A tryptophan near the N-terminus marked the site on the target, profilin from Bdelloidea, where the first and last helices of this actin-binding protein lay together. The binder was a nanobody.

Target sequence: MSGWDQYITNLTSQGITHAGIFGADGSRWAASPNFPNIDNIRDELPKAFSSSPSGILVNGEKYIFIRSAENFAILRKSADGMVVVKLNQAYIVSIGVNQKPEMIIGATSKMGEYLKNCGF

Starting nanobody: QVQLQESGGGLVQPGGSLRLSCAASGFTRALVAMGWFRQAPGKEREFVAASELFLGTTNYADSVKGRFTISTDNAKNTVYLQMNSLNSGDTAVYYCAALLRPGRDVTRPENYAYWGQGTQVTVSS

The predicted pose of the binder on its target:
């Protein structure tokens, strides 16, 4: 198990359906086994943090931007929630199938704060 | 100034117990893991145990599982190693180490950025 895989397991063991950590350059550091595809991840994830935030395409389907605060963004697609936490070098992405964003924000944001304190 | 300070080493009879402590100070970033390694004369430094502080997981070398327990006091940035049922194969200098980069294998000594000076544990009949 890679060192980053344990961070993914930490999120999914708390009930989050899909979790991944992606480098700011678009590289995949780790992701849960069935994490849905995000084409052009280097271009897609920043869209939620731009001056005019927009949605993110996941498996060809758009998660609609809802709001952001500090270094995280909340998106939704029907009953599914998505939280993206932006770090200096990476993004933490949590997706909850039939999970409201508030069920996944806490764990994802806590990990983001921790990794930022590690210098990420 | 970054420091790791070990304590608790000594001379003990076979079957005895010792408790090692390692206090971390001077770090400006969150620590990812604290680990214990040991080195016997003429041997390479080997992994003993590690605690990943955010993840809450522990890892042990097979040779110490069931006999050694790593624990932490996060308020003091201190890690402990309780060593029970000691035998002559446990005689070594024990080093505390700090790992600062997430995503690294905690059992590999090359992944640890800071090291203490070591504390001698001697198990003699």
């Amino acid at each position: 198990m890679s060192g980053w895989d344990q961070y993914i397991t930490n999120l999914t063991s708390q009930g989050i359906t899909h979790a991944g950590i992606f480098g700011a350059d678009g590289s995949r550091w780790a992701a849960s086994p069935n994490f849905p595809n995000i084409d052009n991840i280097r271009d897609e994830l920043p869209k939620a943090f731009s001056s005019s935030p927009s949605g993110i395409l996941v498996n060809g389907e758009k998660y609609i931007f809802i709001r952001s605060a500090e270094n995280f963004a909340i998106l939704r697609k029907s009953a599914d929630g998505m939280v993206v936490v932006k770090l200096n070098q990476a993004y933490i992405v949590s997706i909850g199938v039939n999970q409201k964003p508030e069920m996944i924000i806490g764990a994802t944001s806590k990990m983001g704060e921790y990794l930022k304190n590690c210098g990420f | 100034q970054v420091q790791l300070q070990e304590s608790g080493g000594g001379l003990v009879q076979p079957g005895g117990s010792l408790r090692l402590s390692c206090a971390a100070s001077g770090f400006t970033r969150a620590l990812v893991a604290m680990g214990w390694f040991r080195q016997a004369p003429g041997k390479e430094r080997e992994f003993v145990a590690a605690s990943e502080l955010f993840l809450g997981t522990t890892n042990y070398a097979d040779s110490v599982k069931g006999r050694f327990t790593i624990s932490t006091d996060n308020a003091k940035n201190t890690v402990y190693l309780q060593m029970n049922s000691l035998n002559s194969g446990d005689t070594a200098v024990y080093y505390c180490a700090a790992l600062l980069r997430p995503g690294r294998d905690v059992t590999r000594p090359e992944n640890y950025a800071y090291w203490g000076q070591g504390t001698q544990v001697t198990v003699s009949s």

Structures and outcomes alike were computed, each verdict resting on a modelled interface rather than an assay. Numbering ran sequentially along each chain, without an antibody scheme.

Initially, binder R29, A30 and L31 in CDR1 met target Y114, N117 and G119, CDR2 spanned both helices, and P102 in CDR3 rested against the tryptophan, target W4. Each candidate was made from, and compared with, the best design so far, termed the parent sequence.

The first candidate carried R104L, replacing a CDR3 arginine that only grazed target G3. The substitution was predicted to be harmless but brought no gain and was not kept. Leucine found no lasting partner, suggesting that the arginine's charge had contributed little.

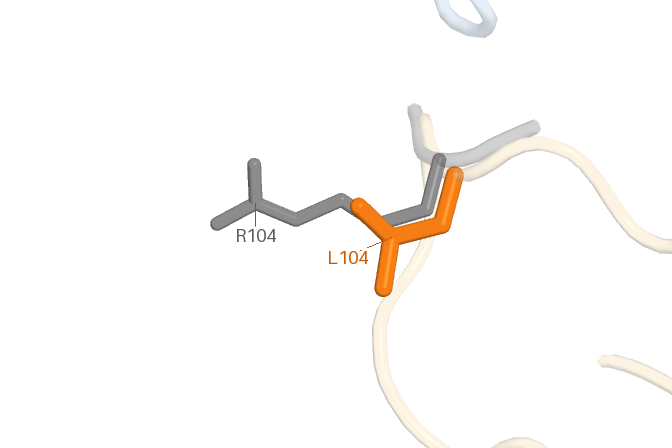
Binder R104L, with the old side chain gray and the new one orange; target residues, blue in close-ups, were too distant to draw. Only one of the repeated predictions is pictured each time, with dashes for its possible hydrogen bonds; the discussion ignores those that don't recur across predictions.

T57N altered a CDR2 threonine lying at the margin of target Q6. Computed binding stayed about level, and the parent sequence stood. Asparagine formed a hydrogen bond to Q6, which may merely have replaced bonds to water.

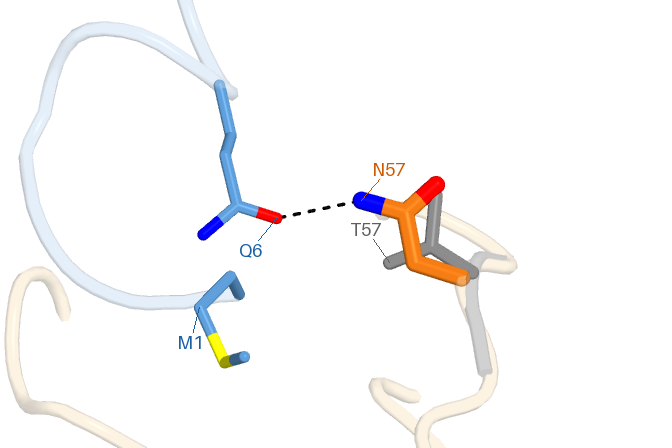
Binder T57N with target M1 and Q6.

E52S and R104N came together, replacing a CDR2 glutamate hydrogen-bonded to target Q6 and the arginine beside target G3. Predicted affinity was higher, and this candidate became the parent sequence. Neither new residue held a steady contact, although binder R101 now packed against target F120. Removing a charge that was costly to shield from water may have helped, but neither substitution could be credited alone.

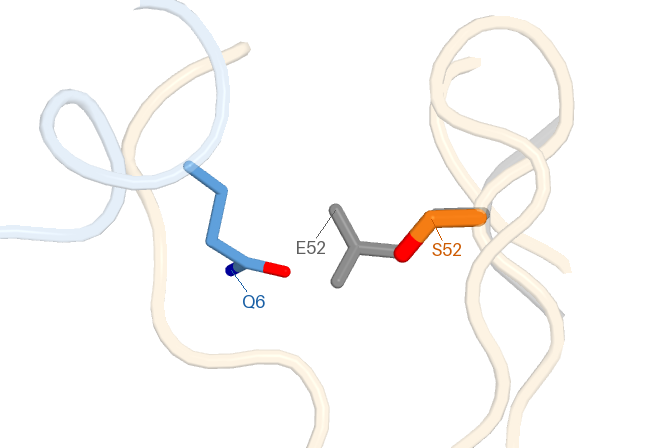
Binder E52S with target Q6.

F54I changed the CDR2 phenylalanine that lay against target K110, M111 and Y114. Computed binding went down sharply, and the candidate was discarded. The nanobody could no longer be placed with confidence. Isoleucine, though hydrophobic, probably lacked the reach and flat face with which the ring had covered this helix.

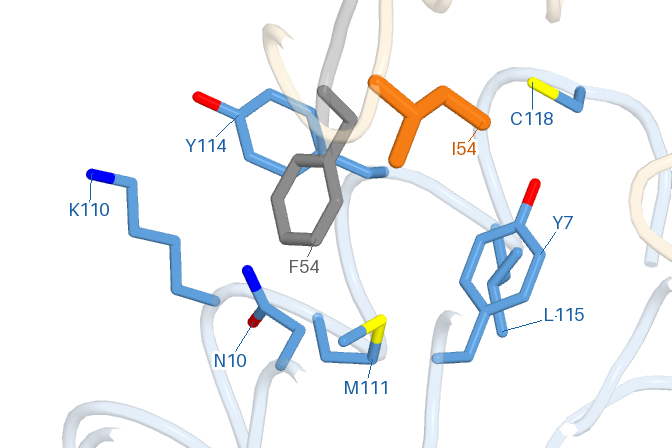
Binder F54I with target residues including K110, M111 and Y114.

L53P replaced the adjacent leucine, which had no consistent contact with the target. The candidate was neither a better nor a poorer predicted binder and was set aside. Proline likewise stayed clear of the target, perhaps explaining the tolerance, although binder A30 lost its packing against target Y114.

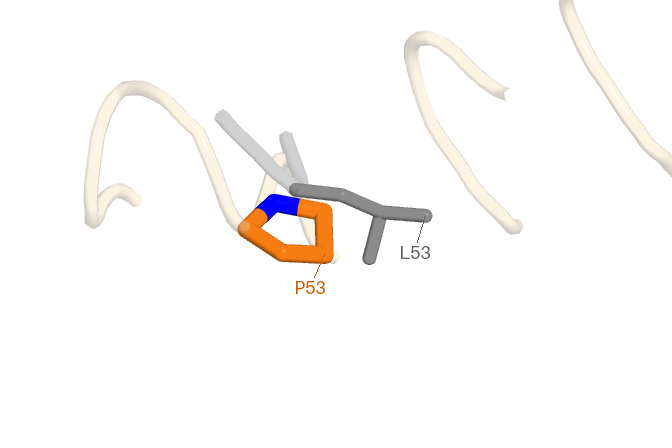
Binder L53P, with no target residue near enough to draw.

S52Y put an aromatic ring in place of the CDR2 serine, which lacked a stable target partner. The substitution was predicted to stabilize the complex and entered the parent sequence. Tyrosine both hydrogen-bonded to target Q6 and packed against it. Binder A30 and V32 gained contact with target C118, while binder P102 withdrew from target L115 and C118. The larger side chain plausibly bridged a gap that serine had left open.

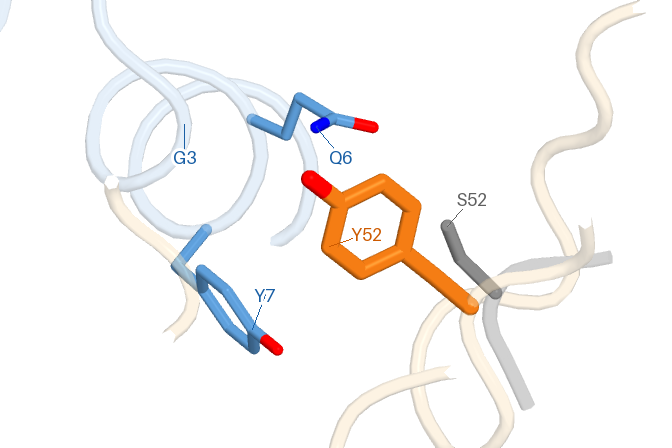
Binder S52Y with target G3, Q6 and Y7.

R101G and A113D were paired in CDR3, where the arginine leaned on target F120 and the alanine had no regular target contact. Predicted affinity was lower, so neither was retained. Glycine only brushed F120 and aspartate remained unengaged, though binder P102 regained target L115. Lost arginine packing or a more flexible loop could have been responsible, but the pairing left the cause open.

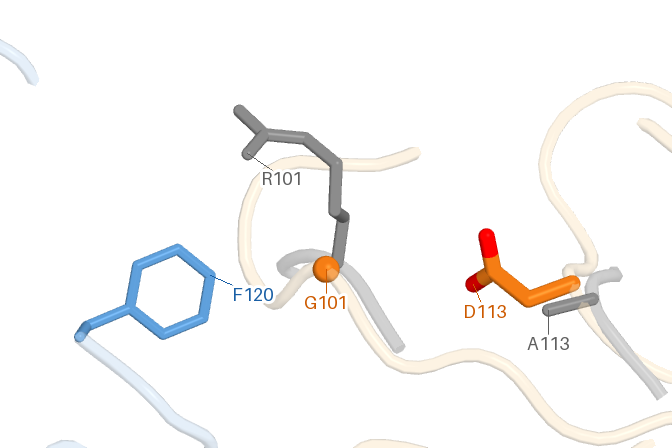
Binder R101G and A113D with target F120.

P102T and G103S replaced the proline nestled among target W4, Y7 and F120 and the glycine that skimmed target G3 and W4. Computed binding scarcely moved, and the parent sequence was unchanged. Threonine packed against target G3, W4 and Y7, while serine lightly touched target S2 and G3. Binder V32 gained contact with target F120 as binder R101 lost it. Threonine was apparently compact enough to occupy much the same space as proline.

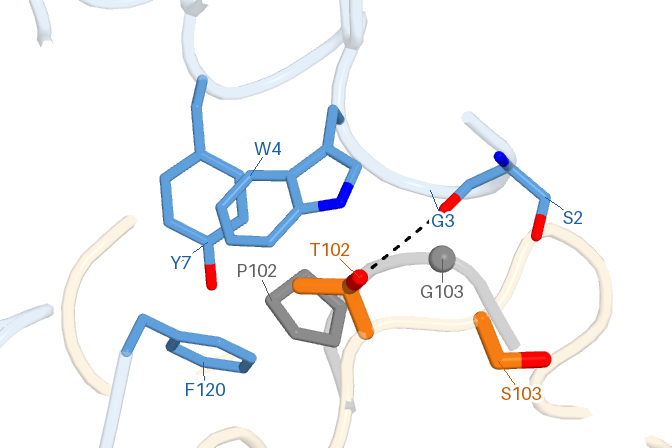
Binder P102T and G103S with target S2, G3, W4, Y7 and F120.

P102G and G103L altered the same proline in the aromatic cluster and the glycine at its edge. This candidate was a far poorer predicted binder and was dropped. G102 kept only a faint contact with target F120, while L103 packed against target G3, W4 and Y7. Moving the bulk along by one residue seemingly could not replace proline's fit and rigidity, although leucine might itself have distorted the loop.

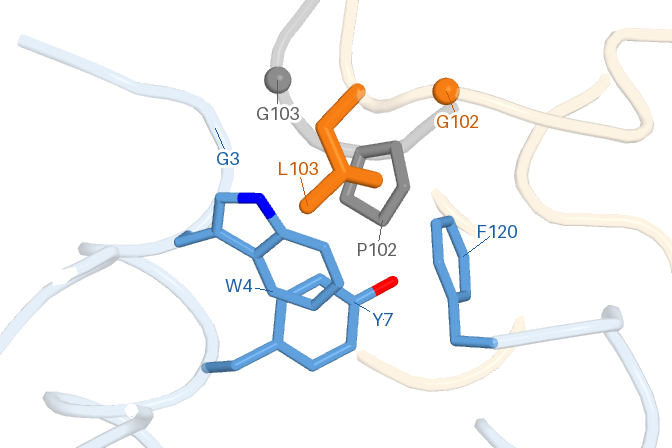
Binder P102G and G103L with target G3, W4, Y7 and F120.

L55I and P102H changed the CDR2 leucine resting on target Q6, Y7 and N10 and the proline against target W4, Y7 and F120. The pair was predicted to destabilize the complex severely and was rejected. Isoleucine kept those partners, adding target M111 and a backbone hydrogen bond to N10, while histidine hydrogen-bonded to target Y7 and Y114. Binder A30, however, lost its backbone hydrogen bond with target N117 and its packing against N117 and C118. The bulkier histidine may have levered CDR1 away, though its effect was not isolated. New contacts thus did not guarantee a better fit.

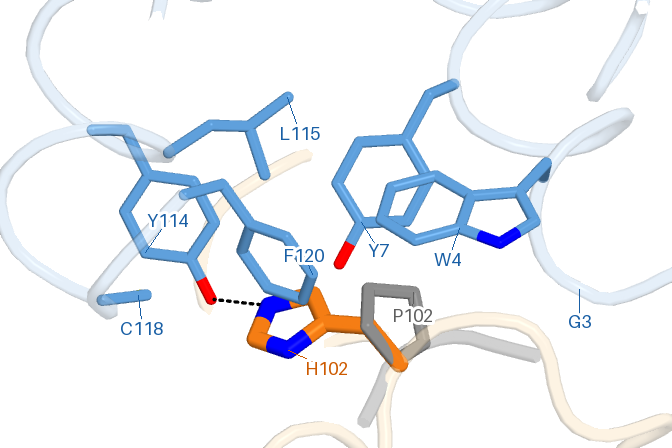
Binder P102H with target residues including W4, Y7, Y114 and F120.

F54D and L55P replaced the ring lying on target K110, M111 and Y114 and the leucine on target Q6, Y7 and N10. Predicted affinity was much lower, and the parent sequence remained. No reliable binding arrangement emerged. Aspartate presumably brought charge onto a surface suited to nonpolar packing, while proline may have bent the loop.

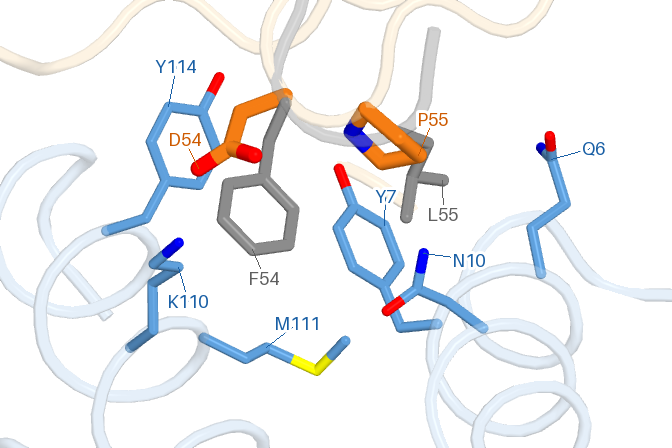
Binder F54D and L55P, laid onto the parent's pose, with target Q6, Y7, N10, K110, M111 and Y114.

Y52S and L100V exchanged the tyrosine that engaged target Q6 and a CDR3 leucine in slight contact with target F120. Together they were predicted to be harmful and were not adopted. Serine hardly reached Q6, valine just met target C118, and binder V32 lost C118. New contacts from binder P102 and G103 did not compensate. The result agreed with the earlier gain from tyrosine, although L100V may have contributed.

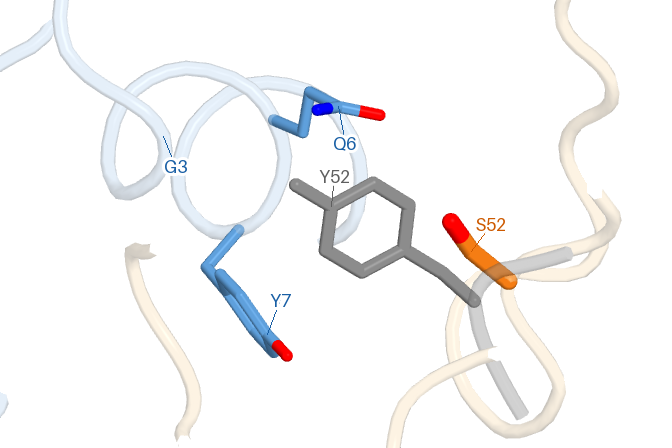
Binder Y52S with target G3, Q6 and Y7.

L53T replaced a leucine that, in this parent sequence, glanced off target Y114. Computed binding went down, and leucine stayed. Threonine touched Y114 just as lightly, but binder V32 and R101 lost their packing against target C118 and F120, respectively. Since proline had been tolerated here, an indirect effect of the polar, branched threonine on loop shape seemed likelier than a need for leucine.

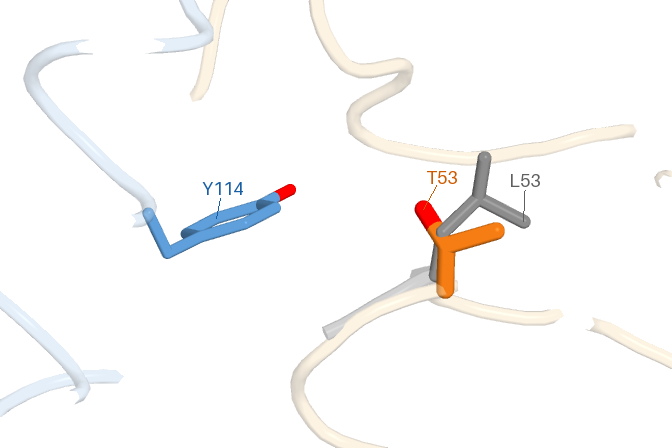
Binder L53T with target Y114.

G103A added a methyl group to the CDR3 glycine bordering target G3 and W4. It was predicted to be helpful and was carried forward. Alanine itself only grazed G3, but binder N104 now packed against target S2 and hydrogen-bonded to the backbone of G3. Alanine may have restrained the loop in a useful shape while adding little bulk.

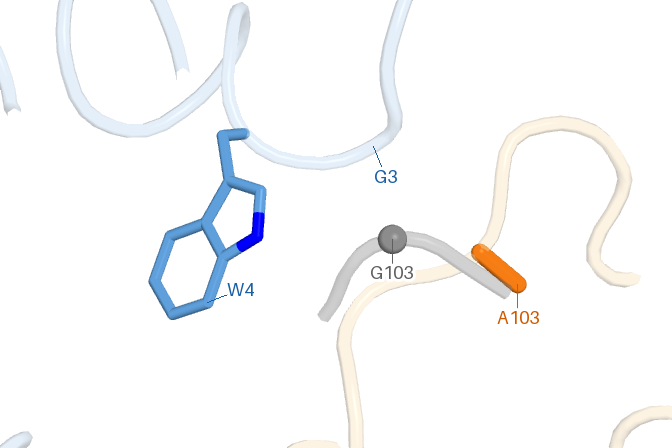
Binder G103A with target G3 and W4.

Y52Q and A113D replaced the tyrosine, then hydrogen-bonded to target Q6 and packed against Q6 and Y7, and the alanine outside the interface. Predicted affinity was essentially unchanged, and the parent sequence was kept. Glutamine preserved the hydrogen bond, and binder F54 reached target Y7, perhaps offsetting the contacts lost by binder V32 with target C118 and by binder N104 with target G3. A long, neutral, polar residue appeared sufficient at position 52. Tolerance of A113D here also pointed tentatively to R101G as the cause of the earlier decline.

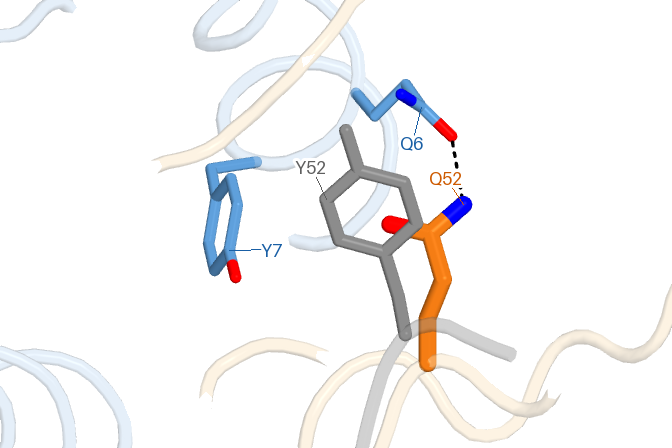
Binder Y52Q with target Q6 and Y7.

The best design overall was the G103A candidate, which differed from the start by E52Y, G103A and R104N. It was a far better predicted binder than the starting nanobody, with a confidently modelled interface.

Final sequence: QVQLQESGGGLVQPGGSLRLSCAASGFTRALVAMGWFRQAPGKEREFVAASYLFLGTTNYADSVKGRFTISTDNAKNTVYLQMNSLNSGDTAVYYCAALLRPANDVTRPENYAYWGQGTQVTVSS

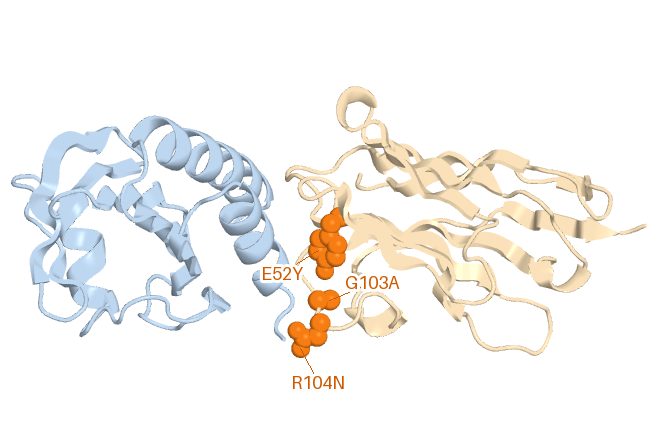
The final complex, with the target pale blue, the binder pale orange and side chains differing from the start as orange spheres.

Taken together, the predictions favored a binder with an aromatic ring at position 54 against target K110, M111 and Y114, and a compact residue such as proline at 102 against target W4 and Y7. Leucine at 55 covered target Q6, Y7 and N10, and arginine at 101 met target F120, though neither was varied alone. Position 52 was best served by a neutral side chain long enough to hydrogen-bond to target Q6. Alanine at 103 with asparagine at 104 suited the target's N-terminus, while the backbone of binder A30 and L31 bonded to target N117 and Y114. The predictions disfavored losing the ring at 54 or placing threonine at 53 and, on evidence from paired substitutions only, glycine at 101 or 102 and added bulk at 102 or 103.